# Designing a nanobody against a Pseudomonas DUF4019 protein

The target is a DUF4019 domain-containing protein from the Pseudomonas syringae group, possibly a single domain of it. All structures and outcomes here are computed, and none rests on a binding measurement.

Target sequence: MFTCAFNAVADEPYDGIPDALLSKLAVNDYEGAVDSIFSNMKDDQAAQFKAGFLSTAKEWGNYTYSELYRTEAIGSRLVRLTYIIGTDKRPMMLTMTLYKPTQRWDIRGFQFTTKLDEIMKQSVVND

Starting nanobody: QVQLQESGGGLVQAGGSLRLSCAASGRTISDYDVGWFRKAPGKEREFVAAIDGYNGIIYYADSVKGRFAFSRDNAKNTVYLQMNSLKPEDTAVYYCVASSWSSFFLSDPELYDYWGQGTQVTVSS

Predicted structure:
């Protein structure tokens, strides 16, 4: 029996996609965070969306914490991760939808909100 | 939850102009990402324009940039799409759309929770 061992630098879940984003946010590198999302985007509006996000991020505050709030999986290849991410000024709830079509994960959806009412709606799962 | 009602569609000759309106009710529209999509027969729904509800920045599809102008009137809880220099390829049903969350994928119609009934725009050559 042959076993192939790899010296992986990091065996982060989902090919490190959530960690790449969160680690950039943790040092207030909002441009790096957005670049990690847009790396494979072919939409000609991507530059406009990036500029808008960076304008918004200037008023969000300085990062203080992040917590994985919810994981929603359908099988082993489709997942939605929901984070609460806080600054010294306000929270943000952020959702990533990730899909593994073959060997690697990619981002298929990304949403966020700083609206407290929308964030609080996430707590009503036990209606 | 928000309800969206479009108006202002119609028949216009190429080179002409129309102004679409989308009146919102139930919720304050400034709390939402709001936009316009269009659907022509035999084609997929196409992103036209949207406003980010958080920062107020307006985004356009390249096919309409410079010809269409999006605006928002918060006092009337209404958004508008001014369409100038219309071409036959602009013929479509135009939908007002809204989402309570922001996204980097504003051109994906599946990210919008609320859709109006649509208004027909027909541009004759």
């Amino acid at each position: 029996m042959f076993t192939c061992a790899f010296n992986a630098v990091a065996d982060e879940p989902y090919d490190g996609i959530p960690d790449a984003l969160l680690s950039k946010l943790a040092v207030n590198d909002y441009e790096g965070a957005v670049d990690s999302i847009f790396s494979n985007m072919k939409d000609d509006q991507a530059a406009q969306f990036k500029a808008g996000f960076l304008s918004t991020a200037k008023e969000w505050g300085n990062y203080t914490y992040s917590e994985l709030y919810r994981t929603e999986a359908i099988g082993s290849r489709l997942v939605r991760l929901t984070y609460i991410i806080g600054t010294d000024k306000r929270p943000m709830m952020l959702t990533m939808t990730l899909y593994k079509p073959t060997q690697r994960w990619d981002i298929r959806g990304f949403q966020f909100t700083t609206k407290l009412d929308e964030i609080m709606k996430q707590s009503v799962v036990n209606d | 939850q928000v309800q969206l009602q479009e108006s202002g569609g119609g028949l216009v000759q190429a080179g002409g102009s129309l102004r679409l309106s989308c009146a919102a009710s139930g919720r304050t529209i400034s709390d939402y990402d709001v936009g316009w999509f269009r659907k022509a027969p035999g084609k997929e729904r196409e992103f036209v324009a949207a406003i980010d509800g958080y920062n107020g920045i307006i985004y356009y599809a390249d096919s309409v940039k410079g010809r269409f102008a999006f605006s928002r009137d918060n006092a009337k809880n209404t958004v508008y799409l001014q369409m100038n220099s219309l071409k036959p390829e602009d013929t479509a049903v135009y939908y007002c759309v809204a989402s309570s969350w922001s996204s980097f994928f504003l051109s994906d119609p599946e990210l919008y929770d609320y859709w109006g009934q649509g208004t027909q725009v027909t541009v004759s050559s």

Residues are numbered sequentially along each chain, not by an antibody scheme.

The starting design lays CDR3 between the target's helices and strands. Binder S102 pairs its backbone with target F112, W101 rests against target M93, Q111 to T113 and Q122, and F104, F105 and L106 meet a largely hydrophobic patch including target F38, M41, F49, F53 and F110. CDR2 lies along the helix carrying target Q48 to T56, while D31 of CDR1 and S100 of CDR3 hydrogen-bond to target K115.

## Trial 1: I58V

I58V scores level with the starting design, which remains the running best. In CDR2, isoleucine makes no steady contact and the shorter valine only grazes target Q48, so little appears to depend on this side chain.

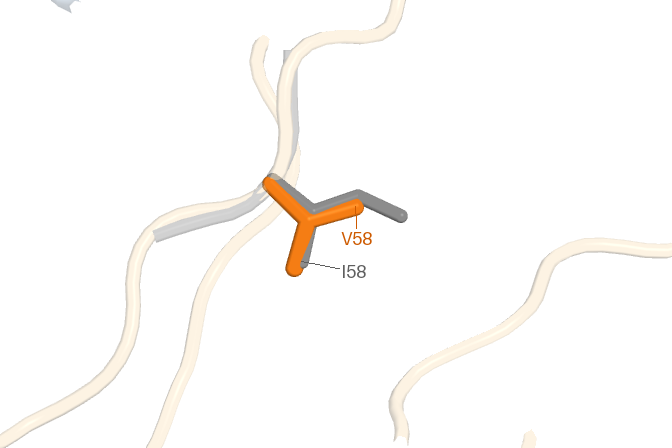
I58V, with the old binder laid onto the new pose, the old side chain gray and the new orange; target residues, blue in these close-ups, are too distant to appear. In every panel, a dashed line is a polar contact in that particular model; a bond that most other predictions lack is treated as absent in the text.

## Trial 2: I57F + S102H + F105L

This combination scores above the start and becomes the running best. In CDR2, F57 lies against target A51 and G52, where isoleucine only brushed G52. Such small residues plausibly leave room for a ring on the helix surface. In CDR3, H102 preserves the backbone pairing with target F112, while L105 keeps target M41 but gives up G109 and F110. No single mutation can be credited.

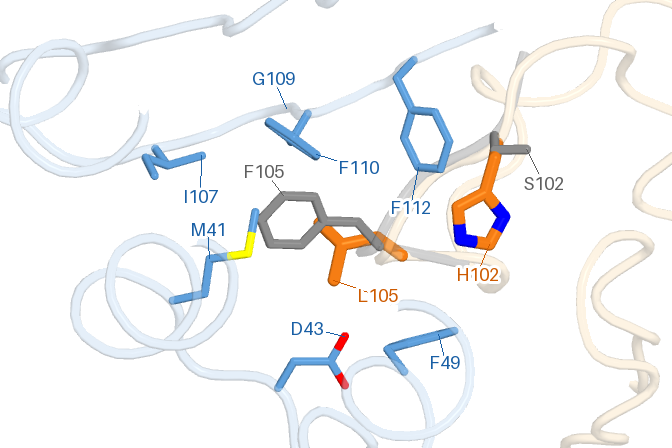
F105L and S102H with target M41, F49, I107, G109, F110 and F112.

## Trial 3: L111F

L111F is computed to be favorable and is carried forward. The CDR3 leucine hardly reaches target Q111, whereas phenylalanine packs against both Q111 and G109. A broad ring probably covers this strand better, although the pose also shifts, adding hydrogen bonds from binder N55 to target T56 and from binder S100 to target K115.

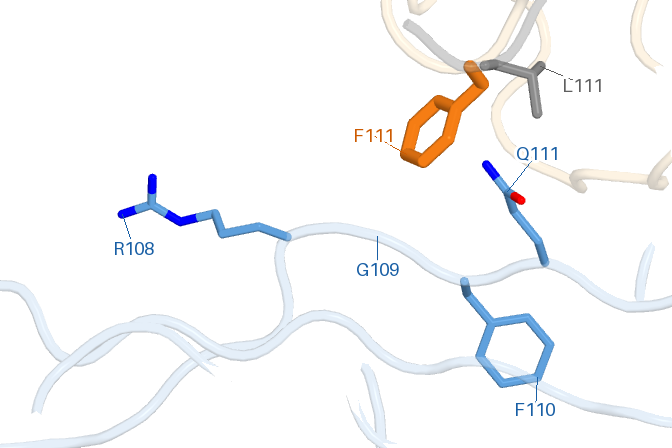
L111F beside target R108, G109, F110 and Q111.

## Trial 4: Y54F

By the score, Y54F is on a par with the running best, and it is not kept. The CDR2 tyrosine touches target T56, W60 and F112, while phenylalanine retains only W60. The hydroxyl therefore seems dispensable.

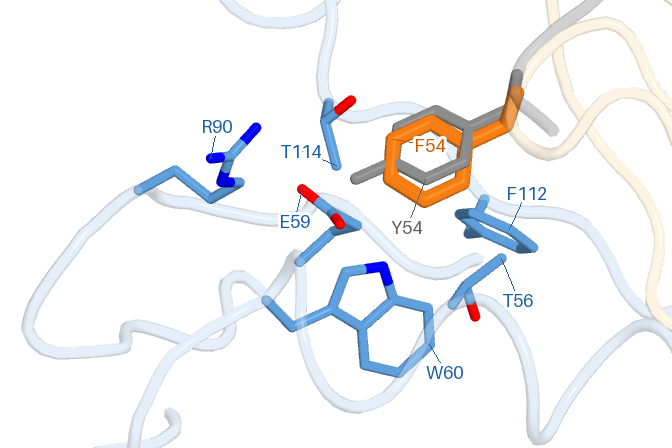
Y54F among target T56, E59, W60, R90, F112 and T114.

## Trial 5: S103N + F104Y

The pair scores far below the running best and is dropped. In CDR3, N103 trades serine's hydrogen bond to the backbone of target F110 for packing against Q111. Y104 gains hydrogen bonds to target G52, T56 and F110 but loses contact with F49. Burying a hydroxyl among aromatic residues may cost more than these bonds return, though the change at 103 could equally be responsible.

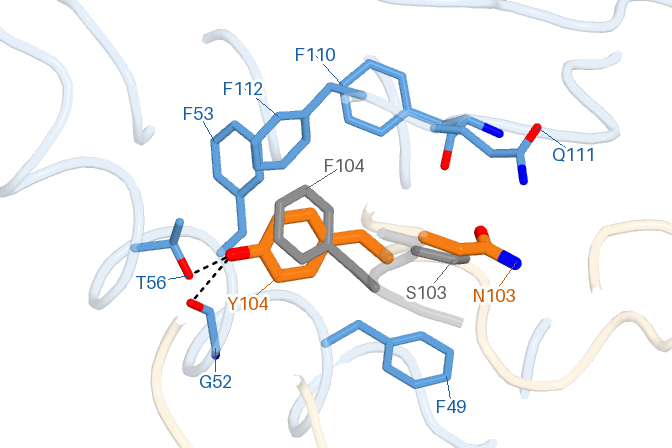
F104Y and S103N with target F49, G52, F53, T56, F110, Q111 and F112.

## Trial 6: D52N + G56D

These CDR2 mutations are together superior by the score, and both join the running best. Binder D52 only skims target T56, and neither G56 nor the two new residues touch the target steadily. The contacts do not explain the gain.

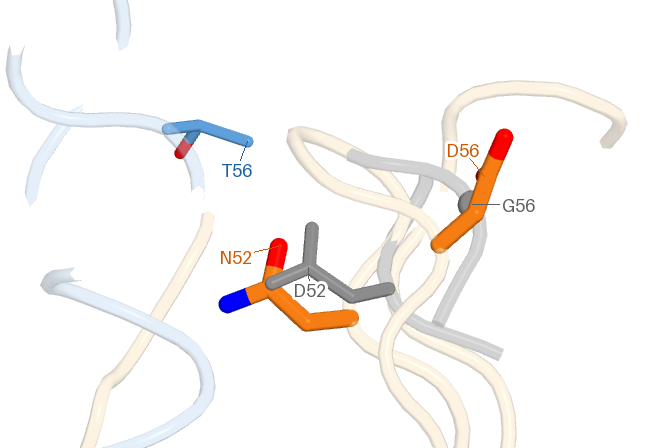
D52N and G56D near target T56.

## Trial 7: L106P

L106P scores far above the running best and replaces it. Leucine and proline both pack against target F49, but proline also restricts the backbone, and it may hold CDR3 in a shape suited to the site. Elsewhere, binder W101 gains target E118, and binder N55 moves its hydrogen bond from the backbone of target G52 to that of S55.

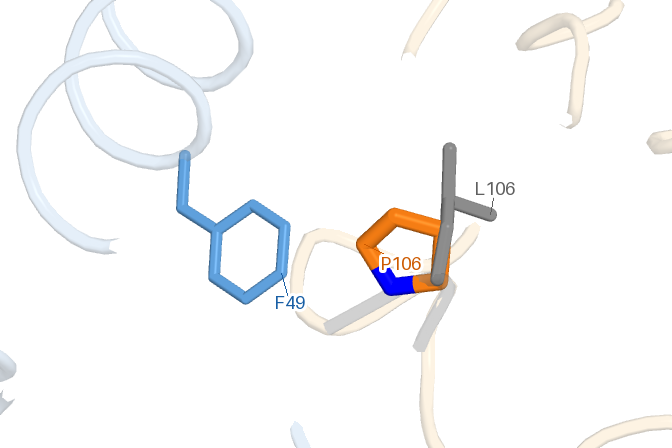
L106P against target F49.

## Trial 8: P106W

P106W is computed to be strongly unfavorable, so proline stays. Tryptophan reaches target Q45 and Q48 as well as F49, yet binder Y54 loses target W60 and binder D31 loses its hydrogen bond to target K115. The added bulk and lost rigidity probably disturb the wider fit.

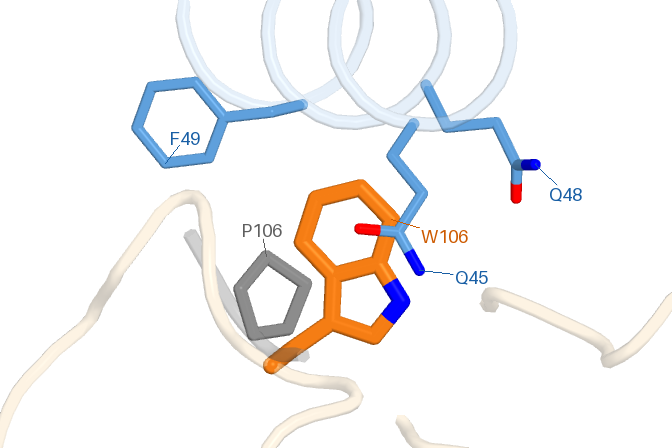
P106W with target Q45, Q48 and F49.

## Trial 9: Y54V

Y54V is markedly inferior by the score and is discarded. Valine keeps target T56 and F112 and picks up E59, but loses tyrosine's contacts with W60 and T114. Since phenylalanine is tolerated here, the likely requirement is an aromatic ring that reaches W60.

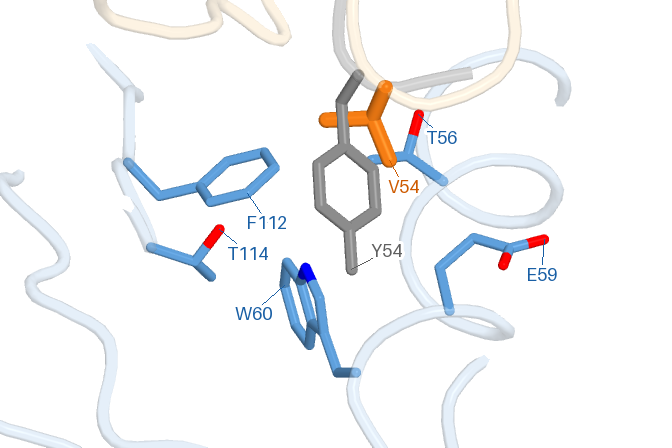
Y54V with target T56, E59, W60, F112 and T114.

## Trial 10: Y54F + F57T + L105F

The three together score about the same as the running best, which stands. F54 retains tyrosine's partners, including target W60. T57 gives up target A51 and G52 and only brushes S55. By now L105 contacts target F38, F49 and I107 to F110, and F105 exchanges F49 for I37 and M41. The ring at 57 appears replaceable in this combination, although gains and losses could be cancelling.

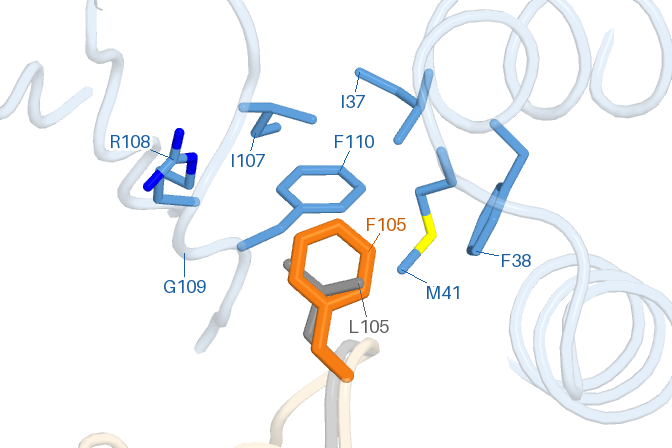
L105F with target I37, F38, M41 and I107 to F110.

## Trial 11: P106K

P106K scores well below the running best, a large loss, and is set aside. Lysine still touches target F49, but it puts a flexible, charged chain beside an aromatic surface, and binder Y54 loses target T56. Leucine, tryptophan and lysine all reach F49 and all trail proline, suggesting that compactness or rigidity matters more than that contact alone.

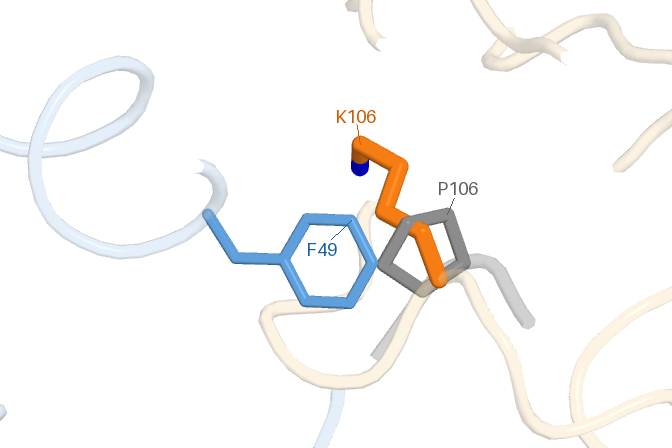
P106K beside target F49.

## Trial 12: F104E

F104E is computed to be highly unfavorable, and phenylalanine is retained. In the running best, its ring sits among target F53, T56, W60, F110 and F112. Glutamate keeps only F110 of these, lying instead by F49 and G109. It presumably vacates the aromatic pocket and pays to bury a charge with no counter-charge among its contacts.

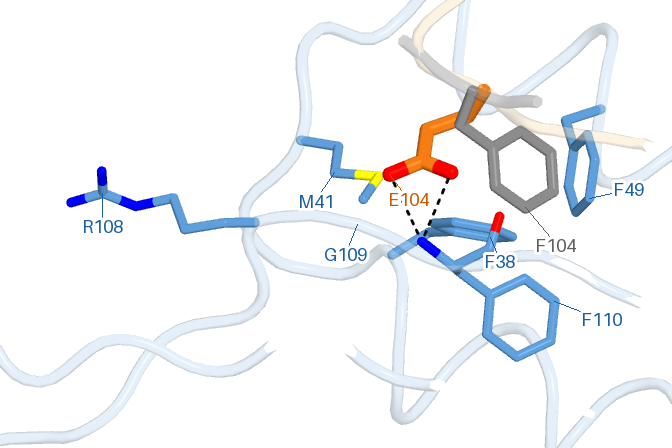
F104E, with the old binder laid onto the new pose, beside target F38, M41, F49 and R108 to F110.

## Trial 13: I58T

The score is essentially unchanged by I58T, so isoleucine remains. Both side chains make only glancing contact with target Q48. As with valine, the position appears too peripheral to matter much.

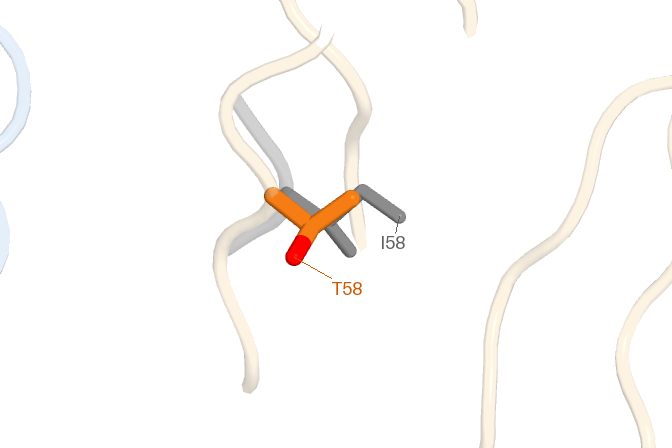
I58T, with no target residue near enough to be drawn.

## Trial 14: F57V + S100K + L105W

This set is inferior by the score and is not adopted. V57 loses the ring's packing on target A51 and G52. K100 replaces serine's hydrogen bond to target E118 with a salt bridge, but approaches the like charge of target K121. W105 keeps target F49 and I107 and gains M41, while losing F38 and R108 to F110. Any of the three could contribute to the decline.

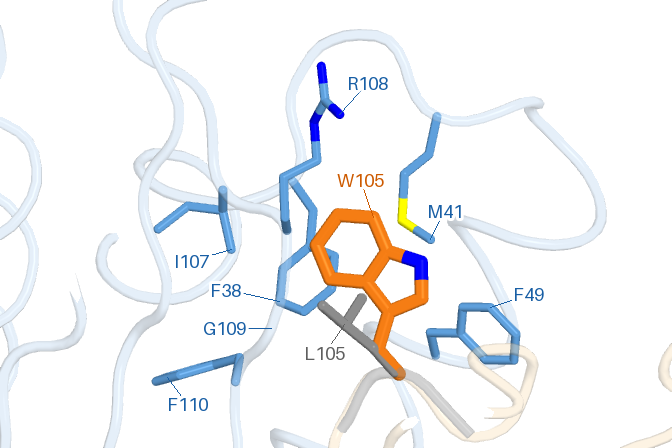
L105W with target F38, M41, F49 and I107 to F110.

## Trial 15: L105F

Alone, L105F is computed to be neutral, leaving the running best in place. Phenylalanine keeps target F38 and I107 to F110 and swaps F49 for M41. This patch seems to accept either hydrophobic side chain, which hints that the gain in trial 2 comes from the other mutations.

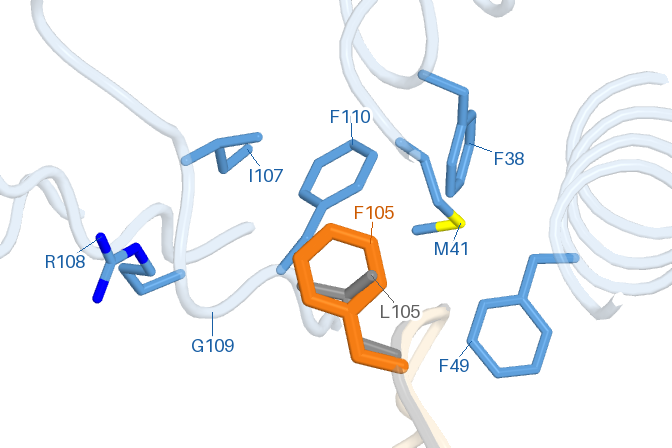
L105F with target F38, M41, F49 and I107 to F110.

## The final design

The best design overall is the one from trial 7, carrying D52N + G56D + I57F + S102H + F105L + L106P + L111F. It scores far above the start, and its interface is predicted with confidence.

Final sequence: QVQLQESGGGLVQAGGSLRLSCAASGRTISDYDVGWFRKAPGKEREFVAAINGYNDFIYYADSVKGRFAFSRDNAKNTVYLQMNSLKPEDTAVYYCVASSWHSFLPSDPEFYDYWGQGTQVTVSS

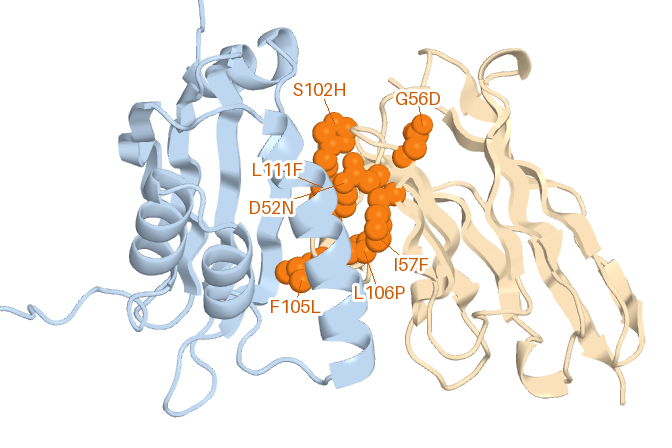
The final complex, with the target pale blue, the binder pale orange and the side chains that differ from the start as orange spheres.

## What the target wants

The predictions favor a CDR3 that pairs its backbone with target F110 and F112 and covers the neighboring hydrophobic surface. They favor phenylalanine at binder 104 in the aromatic pocket, leucine or phenylalanine at 105, proline at 106 against target F49, and phenylalanine at 111 over target Q111. In CDR2, position 54 needs an aromatic ring against target W60, while 58 is permissive. Binder N52, D56, F57 and H102 are supported only in combinations, and W101 makes extensive contacts but is untested.

The predictions argue against glutamate at 104, valine at 54, and bulky or flexible replacements for P106. They also disfavor S103N + F104Y and F57V + S100K + L105W, whose new hydrogen bonds or salt bridge are not enough to improve the modelled fit.